# Substitutions in a nanobody against a PemK/MazF family toxin

The starting design was a 114-residue nanobody (VHH) with no well-defined position on its target, a type II toxin-antitoxin system PemK/MazF family toxin from Lactobacillaceae. Every structure here was modelled, and every binding outcome was a prediction rather than a measurement.

Target sequence: MVAPKQGDIIRIDAEPHAGREEGGHNPQSGNIQRPAIVISNNAYNQKTGLVICMPLTHDLKKDNRGLYYRLPDISSGLSGSVVTFQMPNYDFSGRNGKIVGHVSDKDLDNLLSKAYQILDKR

Starting design: QVQLQESGGGLVQAGGSLRLSCAASGSSIRYYEVGWYRQAPGKQREFVAISLVKDTNYAGSVKGRFTISRDNAKNTVYLQMNSLEPEDTAVYYCNVKTMFGEYWGQGTQVTVSA

Here is the predicted structure of the unmutated complex.
């Protein structure tokens, strides 16, 4: 059983979801796996079998620099906006997770900065 | 939410050095974009340097002479200014940008005499 690493790009079953949560529902083809970026560290992922991740959306949304982070086209062929204000905690194998790529160290550093700003105690 | 206080400005001769400090309170700046800007009399405020996590970027006019750094234990941002020129004369402002807002200090005067 291979646990994903921090910064891995994964596809994972995101249903069921509620409200504003990013899910995997596609009315044309049924449920599809949601691309996401693993932000939890390697020790956490290995020890728990879980991941904390930020969903990737294909919509190229532009807002204030704080809420969406545009991920450039990378070697995996994935692009879009990272939903940096959502950090679901998923059972990787239980949600049929697949590793499909990895973000740059620079992008990972920026995504982790967003996670920390949300959790900042002040 | 973030309060910023600059210090370390003053009068220095051309070719000299100064180190500016920016003490932050109200929140840790460890995870935020921090920067220095400056404004000379009669001119618009201009970018000097920024730091986000490990990344730094500098205005072309100061690259190689100025260095931005942080001390997370003191919640303080620094600007080391070397090889100062009269054209560096300005009020220098500390800036912190977050997902939820942007914060400025009151500024510290730097004057470089020929």
């Amino acid at each position: 059983m291979v646990a994903p690493k921090q910064g891995d790009i994964i596809r994972i079953d995101a249903e069921p979801h509620a409200g504003r949560e990013e899910g995997g529902h596609n009315p044309q083809s049924g449920n599809i796996q949601r691309p996401a970026i693993v932000i939890s560290n390697n020790a956490y992922n290995q020890k728990t079998g879980l991941v904390i991740c930020m969903p990737l959306t294909h919509d190229l949304k532009k807002d204030n620099r704080g809420l969406y982070y545009r991920l450039p086209d990378i070697s995996s062929g994935l692009s879009g906006s990272v939903v940096t204000f959502q950090m679901p905690n998923y059972d990787f194998s239980g949600r049929n997770g697949k590793i499909v790529g990895h973000v740059s160290d620079k992008d990972l550093d920026n995504l982790l900065s967003k996670a920390y700003q949300i959790l900042d105690k002040r | 939410q973030v309060q910023l206080q600059e210090s370390g400005g003053g009068l220095v001769q051309a070719g000299g050095s100064l180190r500016l400090s920016c003490a932050a309170s109200g929140s840790s700046i460890r995870y935020y974009e921090v920067g220095w800007y400056r404004q000379a009399p009669g001119k618009q405020r201009e970018f000097v340097a920024i730091s986000l996590v490990k990344d730094t970027n500098y205005a072309g006019s100061v690259k190689g002479r100025f260095t931005i750094s942080r001390d997370n234990a003191k919640n303080t941002v620094y600007l080391q200014m070397n090889s100062l020129e009269p054209e560096d004369t300005a009020v220098y402002y500390c800036n912190v940008k977050t997902m939820f807002g942007e914060y400025w200090g009151q500024g510290t005067q730097v004057t470089v005499s020929a």

Residues were numbered sequentially along each chain, not by an antibody scheme. Each trial altered the working design, meaning the best design up to that point.

## The CDR loops

Trial 1 combined Y32L in CDR1 with K54R in CDR2, where no contacts could yet be assigned. Predicted binding held about steady, and the starting design was kept. Removing a ring and enlarging a cation left the pose unresolved.

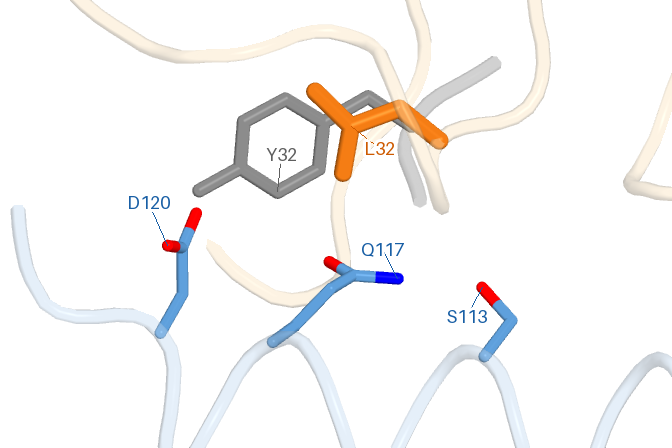
Y32L is shown with target Ser113, Gln117 and Asp120, with the old side chain gray, the new one orange and target residues blue. These views use one predicted model apiece and draw its polar contacts as dashes; the discussion ignores those that don't recur across predictions.

Trial 2 made Y31F in CDR1 and K97E and F100L in CDR3. Relative to the working design, predicted binding deteriorated. Without a reliable pose, the lost hydroxyl, reversed charge and lost ring could not be judged separately.

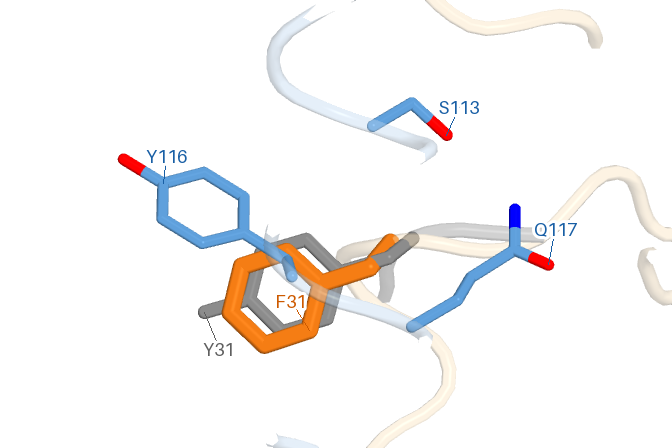
Y31F is shown with target Ser113, Tyr116 and Gln117.

Trial 3 paired K97Y with F100H, which appeared to impair modelled binding. CDR3 again lost a positive charge and a hydrophobic ring, although no contacts were available to explain the result.

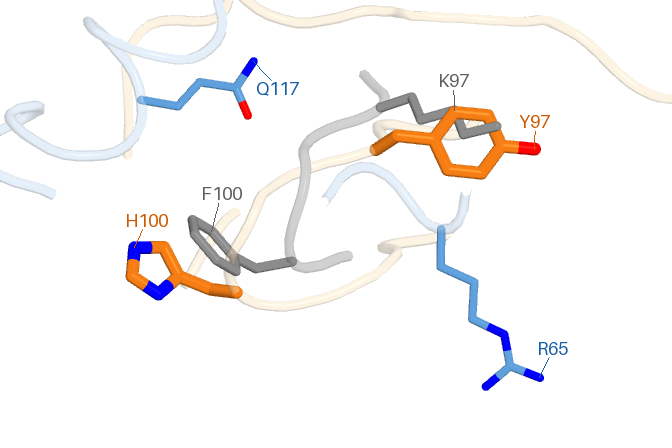
K97Y and F100H are shown with target Arg65 and Gln117.

Trial 4 combined Y31S with L52I in CDR2. Against the working design, the variant lost on predicted affinity. Its placement remained uncertain, but trading tyrosine for serine was the larger chemical change.

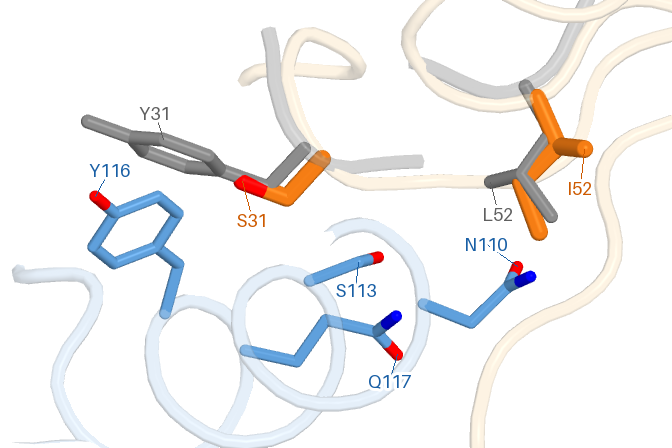
Y31S and L52I are shown with target Asn110, Ser113, Tyr116 and Gln117.

Trial 5 made Y31F and E33D in CDR1. Modelling placed the pair roughly level with the working design, which was retained. Neither conservative change settled the pose.

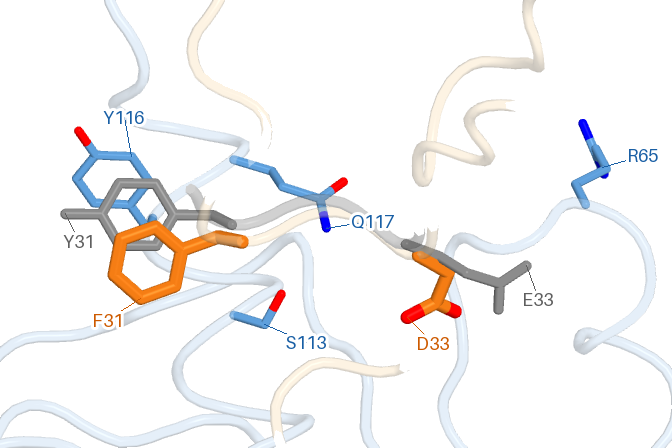
Y31F and E33D are shown with target Arg65, Ser113, Tyr116 and Gln117.

Trial 6 introduced K54G in CDR2 and E102D in CDR3. Carrying both, the binder formed a stronger predicted interaction and became the working design. A defined pose emerged, although neither Gly54 nor Asp102 touched the target consistently. The benefit may have been indirect, through loop flexibility or altered charge.

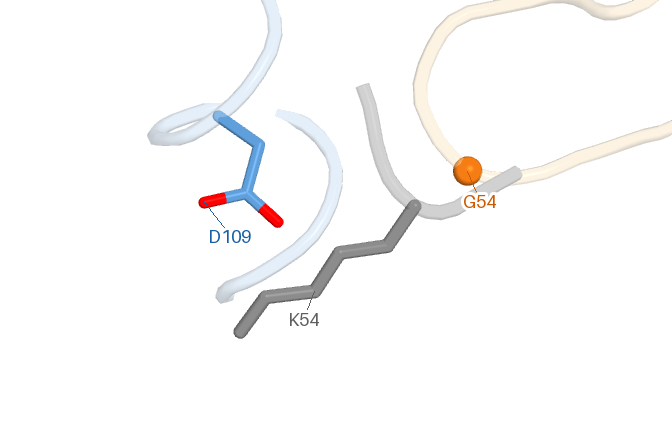
K54G is shown with target Asp109.

## The face of the target helix

Trial 7 made Y31V and V53H. Binder Tyr31 had rested against target Tyr116 and formed backbone hydrogen bonds to Ser113 and Gln117, while binder Val53 lay against target Asp109 and Asn110. Predicted binding worsened, and the pose became uncertain. Valine may have been too short to replace the ring, or histidine too bulky beside the helix.

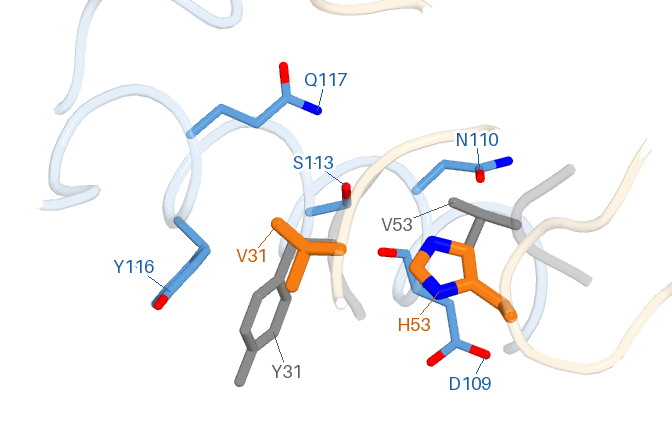
Y31V and V53H are shown with target Asp109, Asn110 and Tyr116.

Trial 8 paired Y31S, at the contact with target Tyr116, and L52E, at a position with no persistent partner. Computed binding deteriorated, and no clear pose remained. Lost aromatic packing was a plausible cause, as was the added charge.

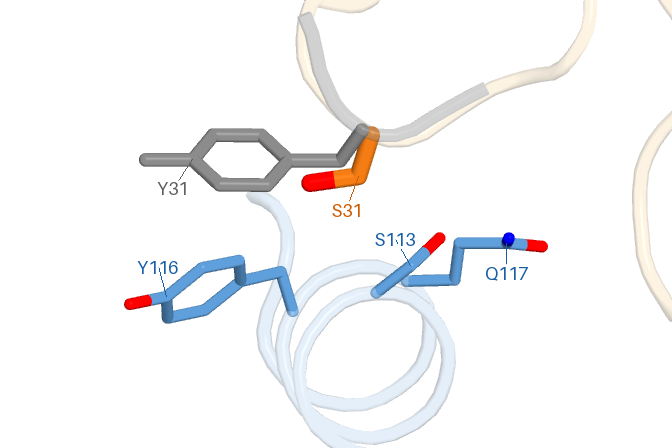
Y31S is shown with target Ser113, Tyr116 and Gln117.

Trial 9 combined Y31V with M99F. Binder Met99, in CDR3, had nestled among target Leu67, Lys114, Gln117 and Ile118, with a backbone hydrogen bond to Gln117. The pair appeared to impair modelled binding severely, and the binder could no longer be placed. A rigid ring may have fitted poorly where flexible methionine lay, compounding the loss of Tyr31.

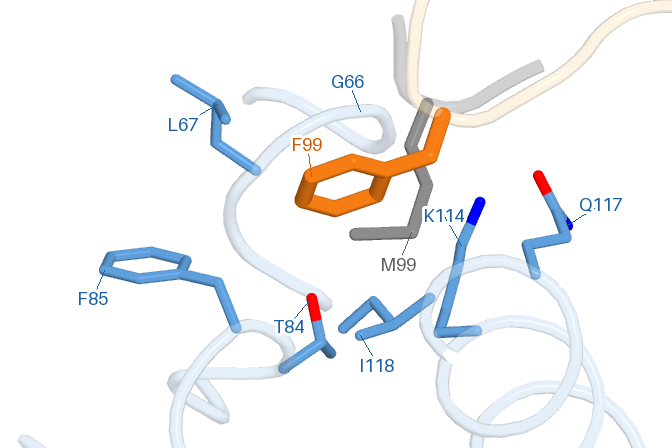
M99F is shown with target Leu67, Phe85, Lys114, Gln117 and Ile118.

Trial 10 made Y32L and T98K. Binder Tyr32 had leaned on target Gln117 and hydrogen-bonded to Asp120, whereas binder Thr98 only grazed Gln117. The variant lost heavily on predicted affinity and had no dependable pose. Leucine's lack of a hydroxyl probably contributed, and lysine may have been unwelcome near the target's basic residues.

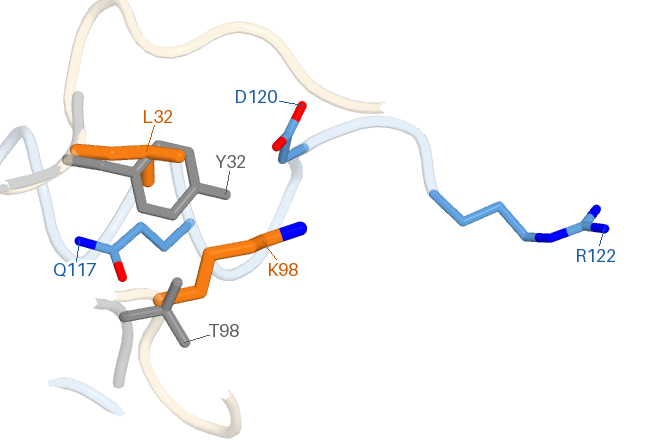
Y32L and T98K are shown with target Gln117, Asp120 and Arg122.

Trial 11 joined S28R, at a CDR1 position without a stable contact, to Y31L, opposite target Tyr116. Modelling placed it below the working design, with its orientation unresolved. Hydrophobicity alone may have been insufficient at position 31, though the arginine confounded that reading.

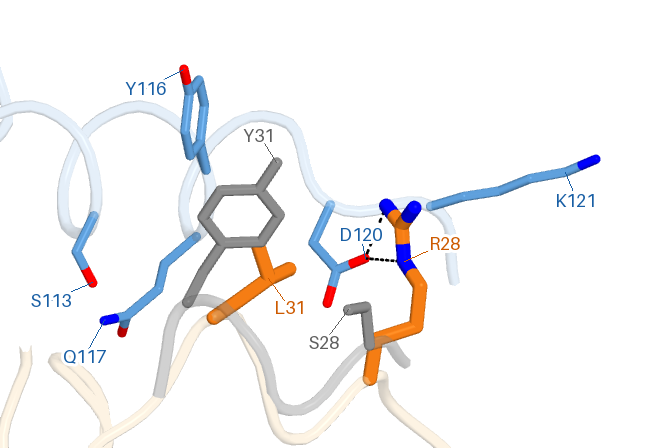
Y31L and S28R are shown with target Tyr116, Asp120 and Lys121.

## The helix and its neighbouring loops

Trial 12 made Y32M, at the contact with target Gln117 and Asp120, and L52I, where leucine had no regular partner. With these, the binder formed a weaker predicted interaction and lacked a clear pose. Methionine probably could not replace tyrosine's flat ring and hydrogen-bond donor.

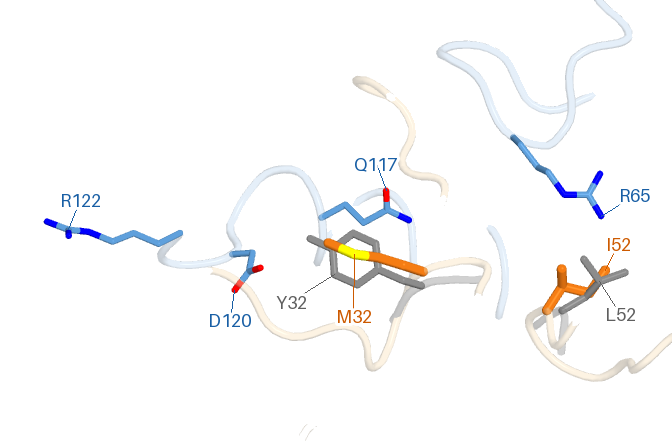
Y32M and L52I are shown with target Arg65, Gln117 and Asp120.

Trial 13, Y31Q with Y32P, replaced both rings that had met target Tyr116 and Gln117. Predicted binding worsened sharply, leaving no reliable placement. Besides the loss of aromatic surface, proline may have distorted the CDR1 backbone.

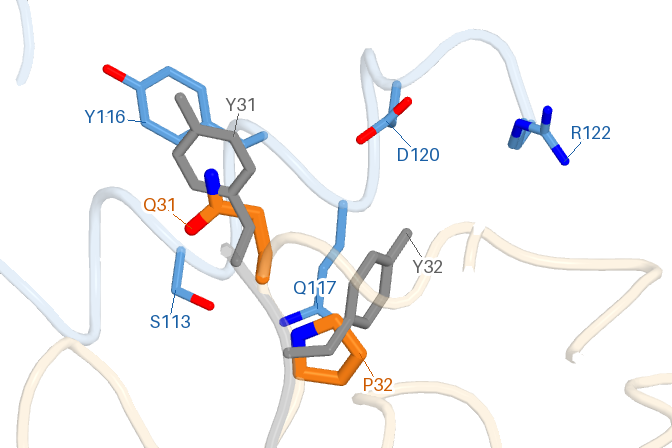
Y31Q and Y32P are shown with target Tyr116, Gln117 and Asp120.

Trial 14 made S27R and Y32L, at two CDR1 residues that had each hydrogen-bonded to target Asp120. Computed binding deteriorated, and the pose was undefined. Arginine could in principle pair with aspartate, but apparently did not compensate for losing Tyr32.

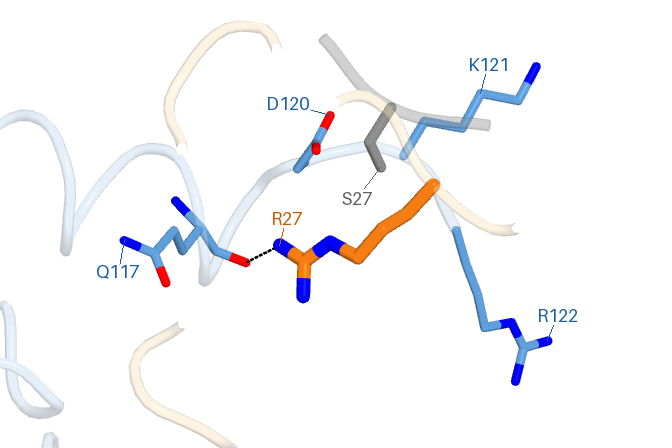
S27R is shown with target Gln117, Asp120, Lys121 and Arg122.

Trial 15 combined Y31F, opposite target Tyr116, with K97R, where lysine had made no lasting contact. The pair appeared to improve modelled binding greatly and was carried forward.

Binder Phe31 kept the packing against target Tyr116 and the backbone bond to Gln117, though not the bond to Ser113. Binder Arg97 lay against target Asn64 and hydrogen-bonded to its backbone, despite the nearby positive charge of Arg65. Binder Thr98 and Gly101 gained backbone bonds to target Arg65, and binder Met99 reached target Phe85. Arginine's long reach and multiple donors may have anchored CDR3 on this loop, although neither substitution was tested alone.

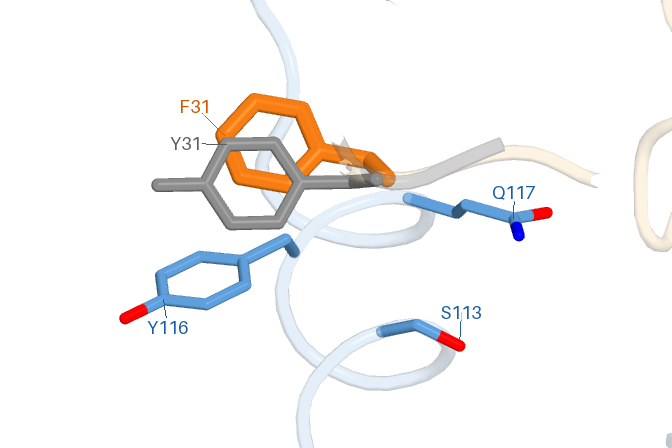
Y31F is shown with target Ser113, Tyr116 and Gln117.

Trial 16 made V53D and T98W. Binder Val53 had contacted target Asp109 and Asn110, with a backbone bond to the latter, and binder Thr98 had made a backbone bond to target Arg65. The variant lost on predicted affinity.

Asp53 only brushed target Asn110, while Trp98 kept the backbone bond and reached target Gln117 and Arg122. Binder Tyr32 and Phe100 gained packing against target Tyr116 and Leu67, respectively. The added contacts apparently did not offset a looser CDR2, perhaps because the bulky indole shifted the binder.

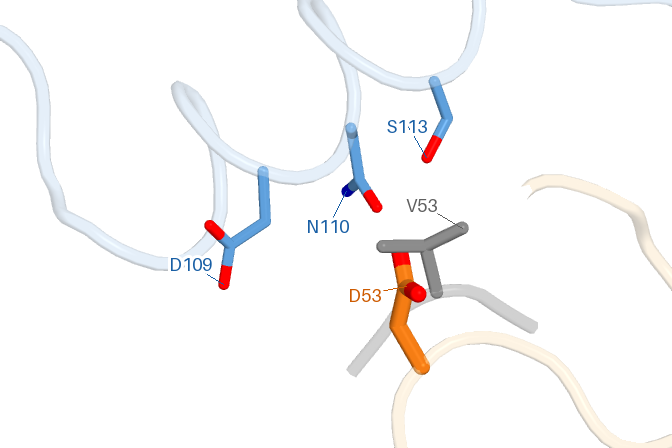
V53D is shown with target Asp109, Asn110 and Ser113.

Trial 17 combined S27K, E33G and V53D. Binder Ser27 had hydrogen-bonded to target Asp120, Glu33 had skimmed target Lys114, and Val53 had lain against target Asp109 and Asn110. Modelling placed the variant above the working design, which it replaced.

Lys27 formed a salt bridge with target Asp120 and a hydrogen bond to the Lys121 backbone. Asp53 kept the backbone bond to target Asn110, packed against it and Tyr69, and formed a salt bridge with Lys114. Gly33 had no steady partner, and binder Phe100 gained contact with target Leu67. The two outcomes with V53D suggested a dependence on context: removing binder Glu33 may have freed target Lys114 to pair with the new aspartate.

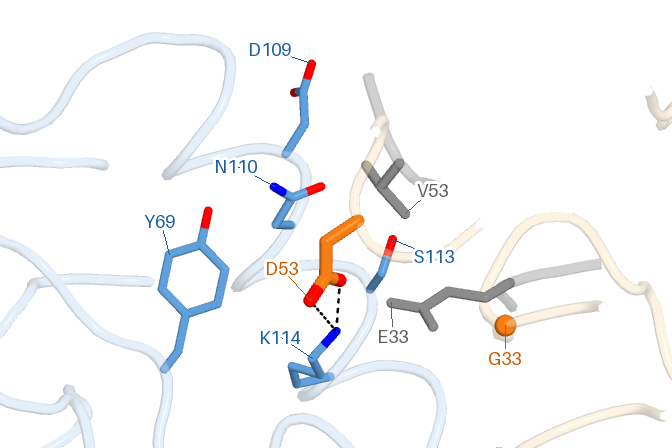
V53D and E33G are shown with target Tyr69, Asn110 and Lys114.

Trial 18 made F31E, D55Y and G101D. Binder Phe31 had rested on target Ser113 and Tyr116, Asp55 in CDR2 had formed a salt bridge with target Lys106, and Gly101 had made a backbone bond to target Arg65. So altered, the binder formed a far weaker predicted interaction, with no trustworthy pose. Charging a packing site, removing an ion pair and constraining a glycine position could each have contributed.

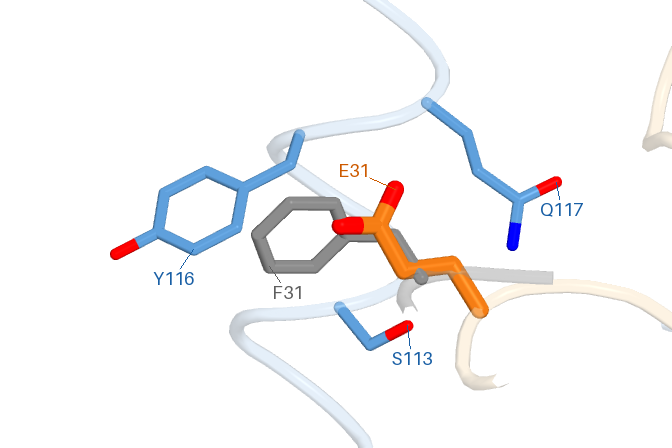
F31E is shown with target Ser113, Tyr116 and Gln117.

Trial 19 made Y32L, L52I and F100Y. Binder Tyr32 had engaged target Gln117 and Asp120, Leu52 had grazed target Asn64, and Phe100 had lain against target Leu67 and Ile118. Predicted binding worsened greatly, and the pose was lost. A hydroxyl may have suited that nonpolar patch poorly, but the loss of Tyr32 was also a likely cause.

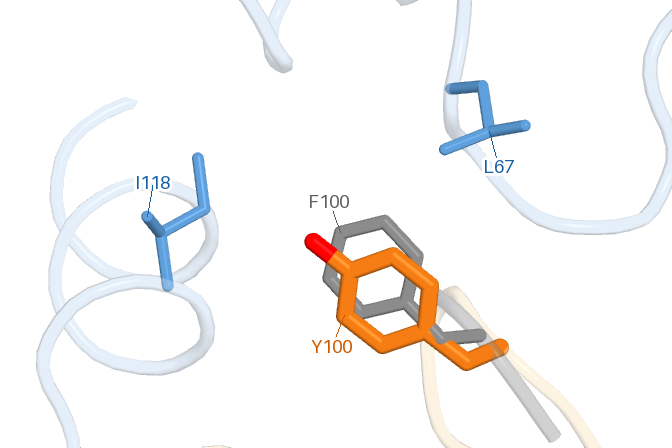
F100Y is shown with target Leu67 and Ile118.

## The interface as a whole

The best design came from trial 17 and carried S27K, Y31F, E33G, V53D, K54G, K97R and E102D. It was predicted to bind far better than the starting design, through a confidently modelled interface.

Final design: QVQLQESGGGLVQAGGSLRLSCAASGKSIRFYGVGWYRQAPGKQREFVAISLDGDTNYAGSVKGRFTISRDNAKNTVYLQMNSLEPEDTAVYYCNVRTMFGDYWGQGTQVTVSA

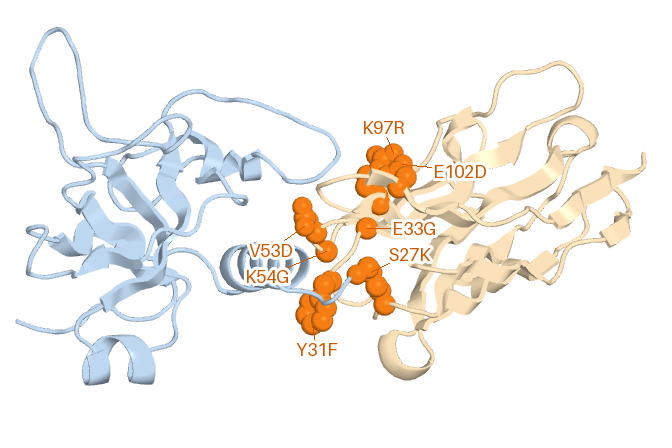
The final complex is shown with the target pale blue, the binder pale orange and the substituted side chains as orange spheres.

Along the target helix, the predictions favored two aromatic binder residues: Phe31 against target Ser113 and Tyr116, and Tyr32 against target Gln117, with a hydrogen bond to Asp120. In CDR3, they favored keeping flexible Met99 and nonpolar Phe100 on the target patch around Leu67 and Ile118, with Arg97 reaching target Asn64, and Thr98 and Gly101 making backbone bonds to target Arg65.

Around this core, the favored design offered complementary charges, pairing binder Lys27, Asp53, Asp55 and Asp102 with target Asp120, Lys114, Lys106 and Arg65, respectively. The predictions disfavored variants that removed either CDR1 ring, lost the positive charge at binder position 97, enlarged Thr98, or replaced Met99, Phe100 or Gly101. Because every trial combined substitutions, these preferences for single positions remained inferences.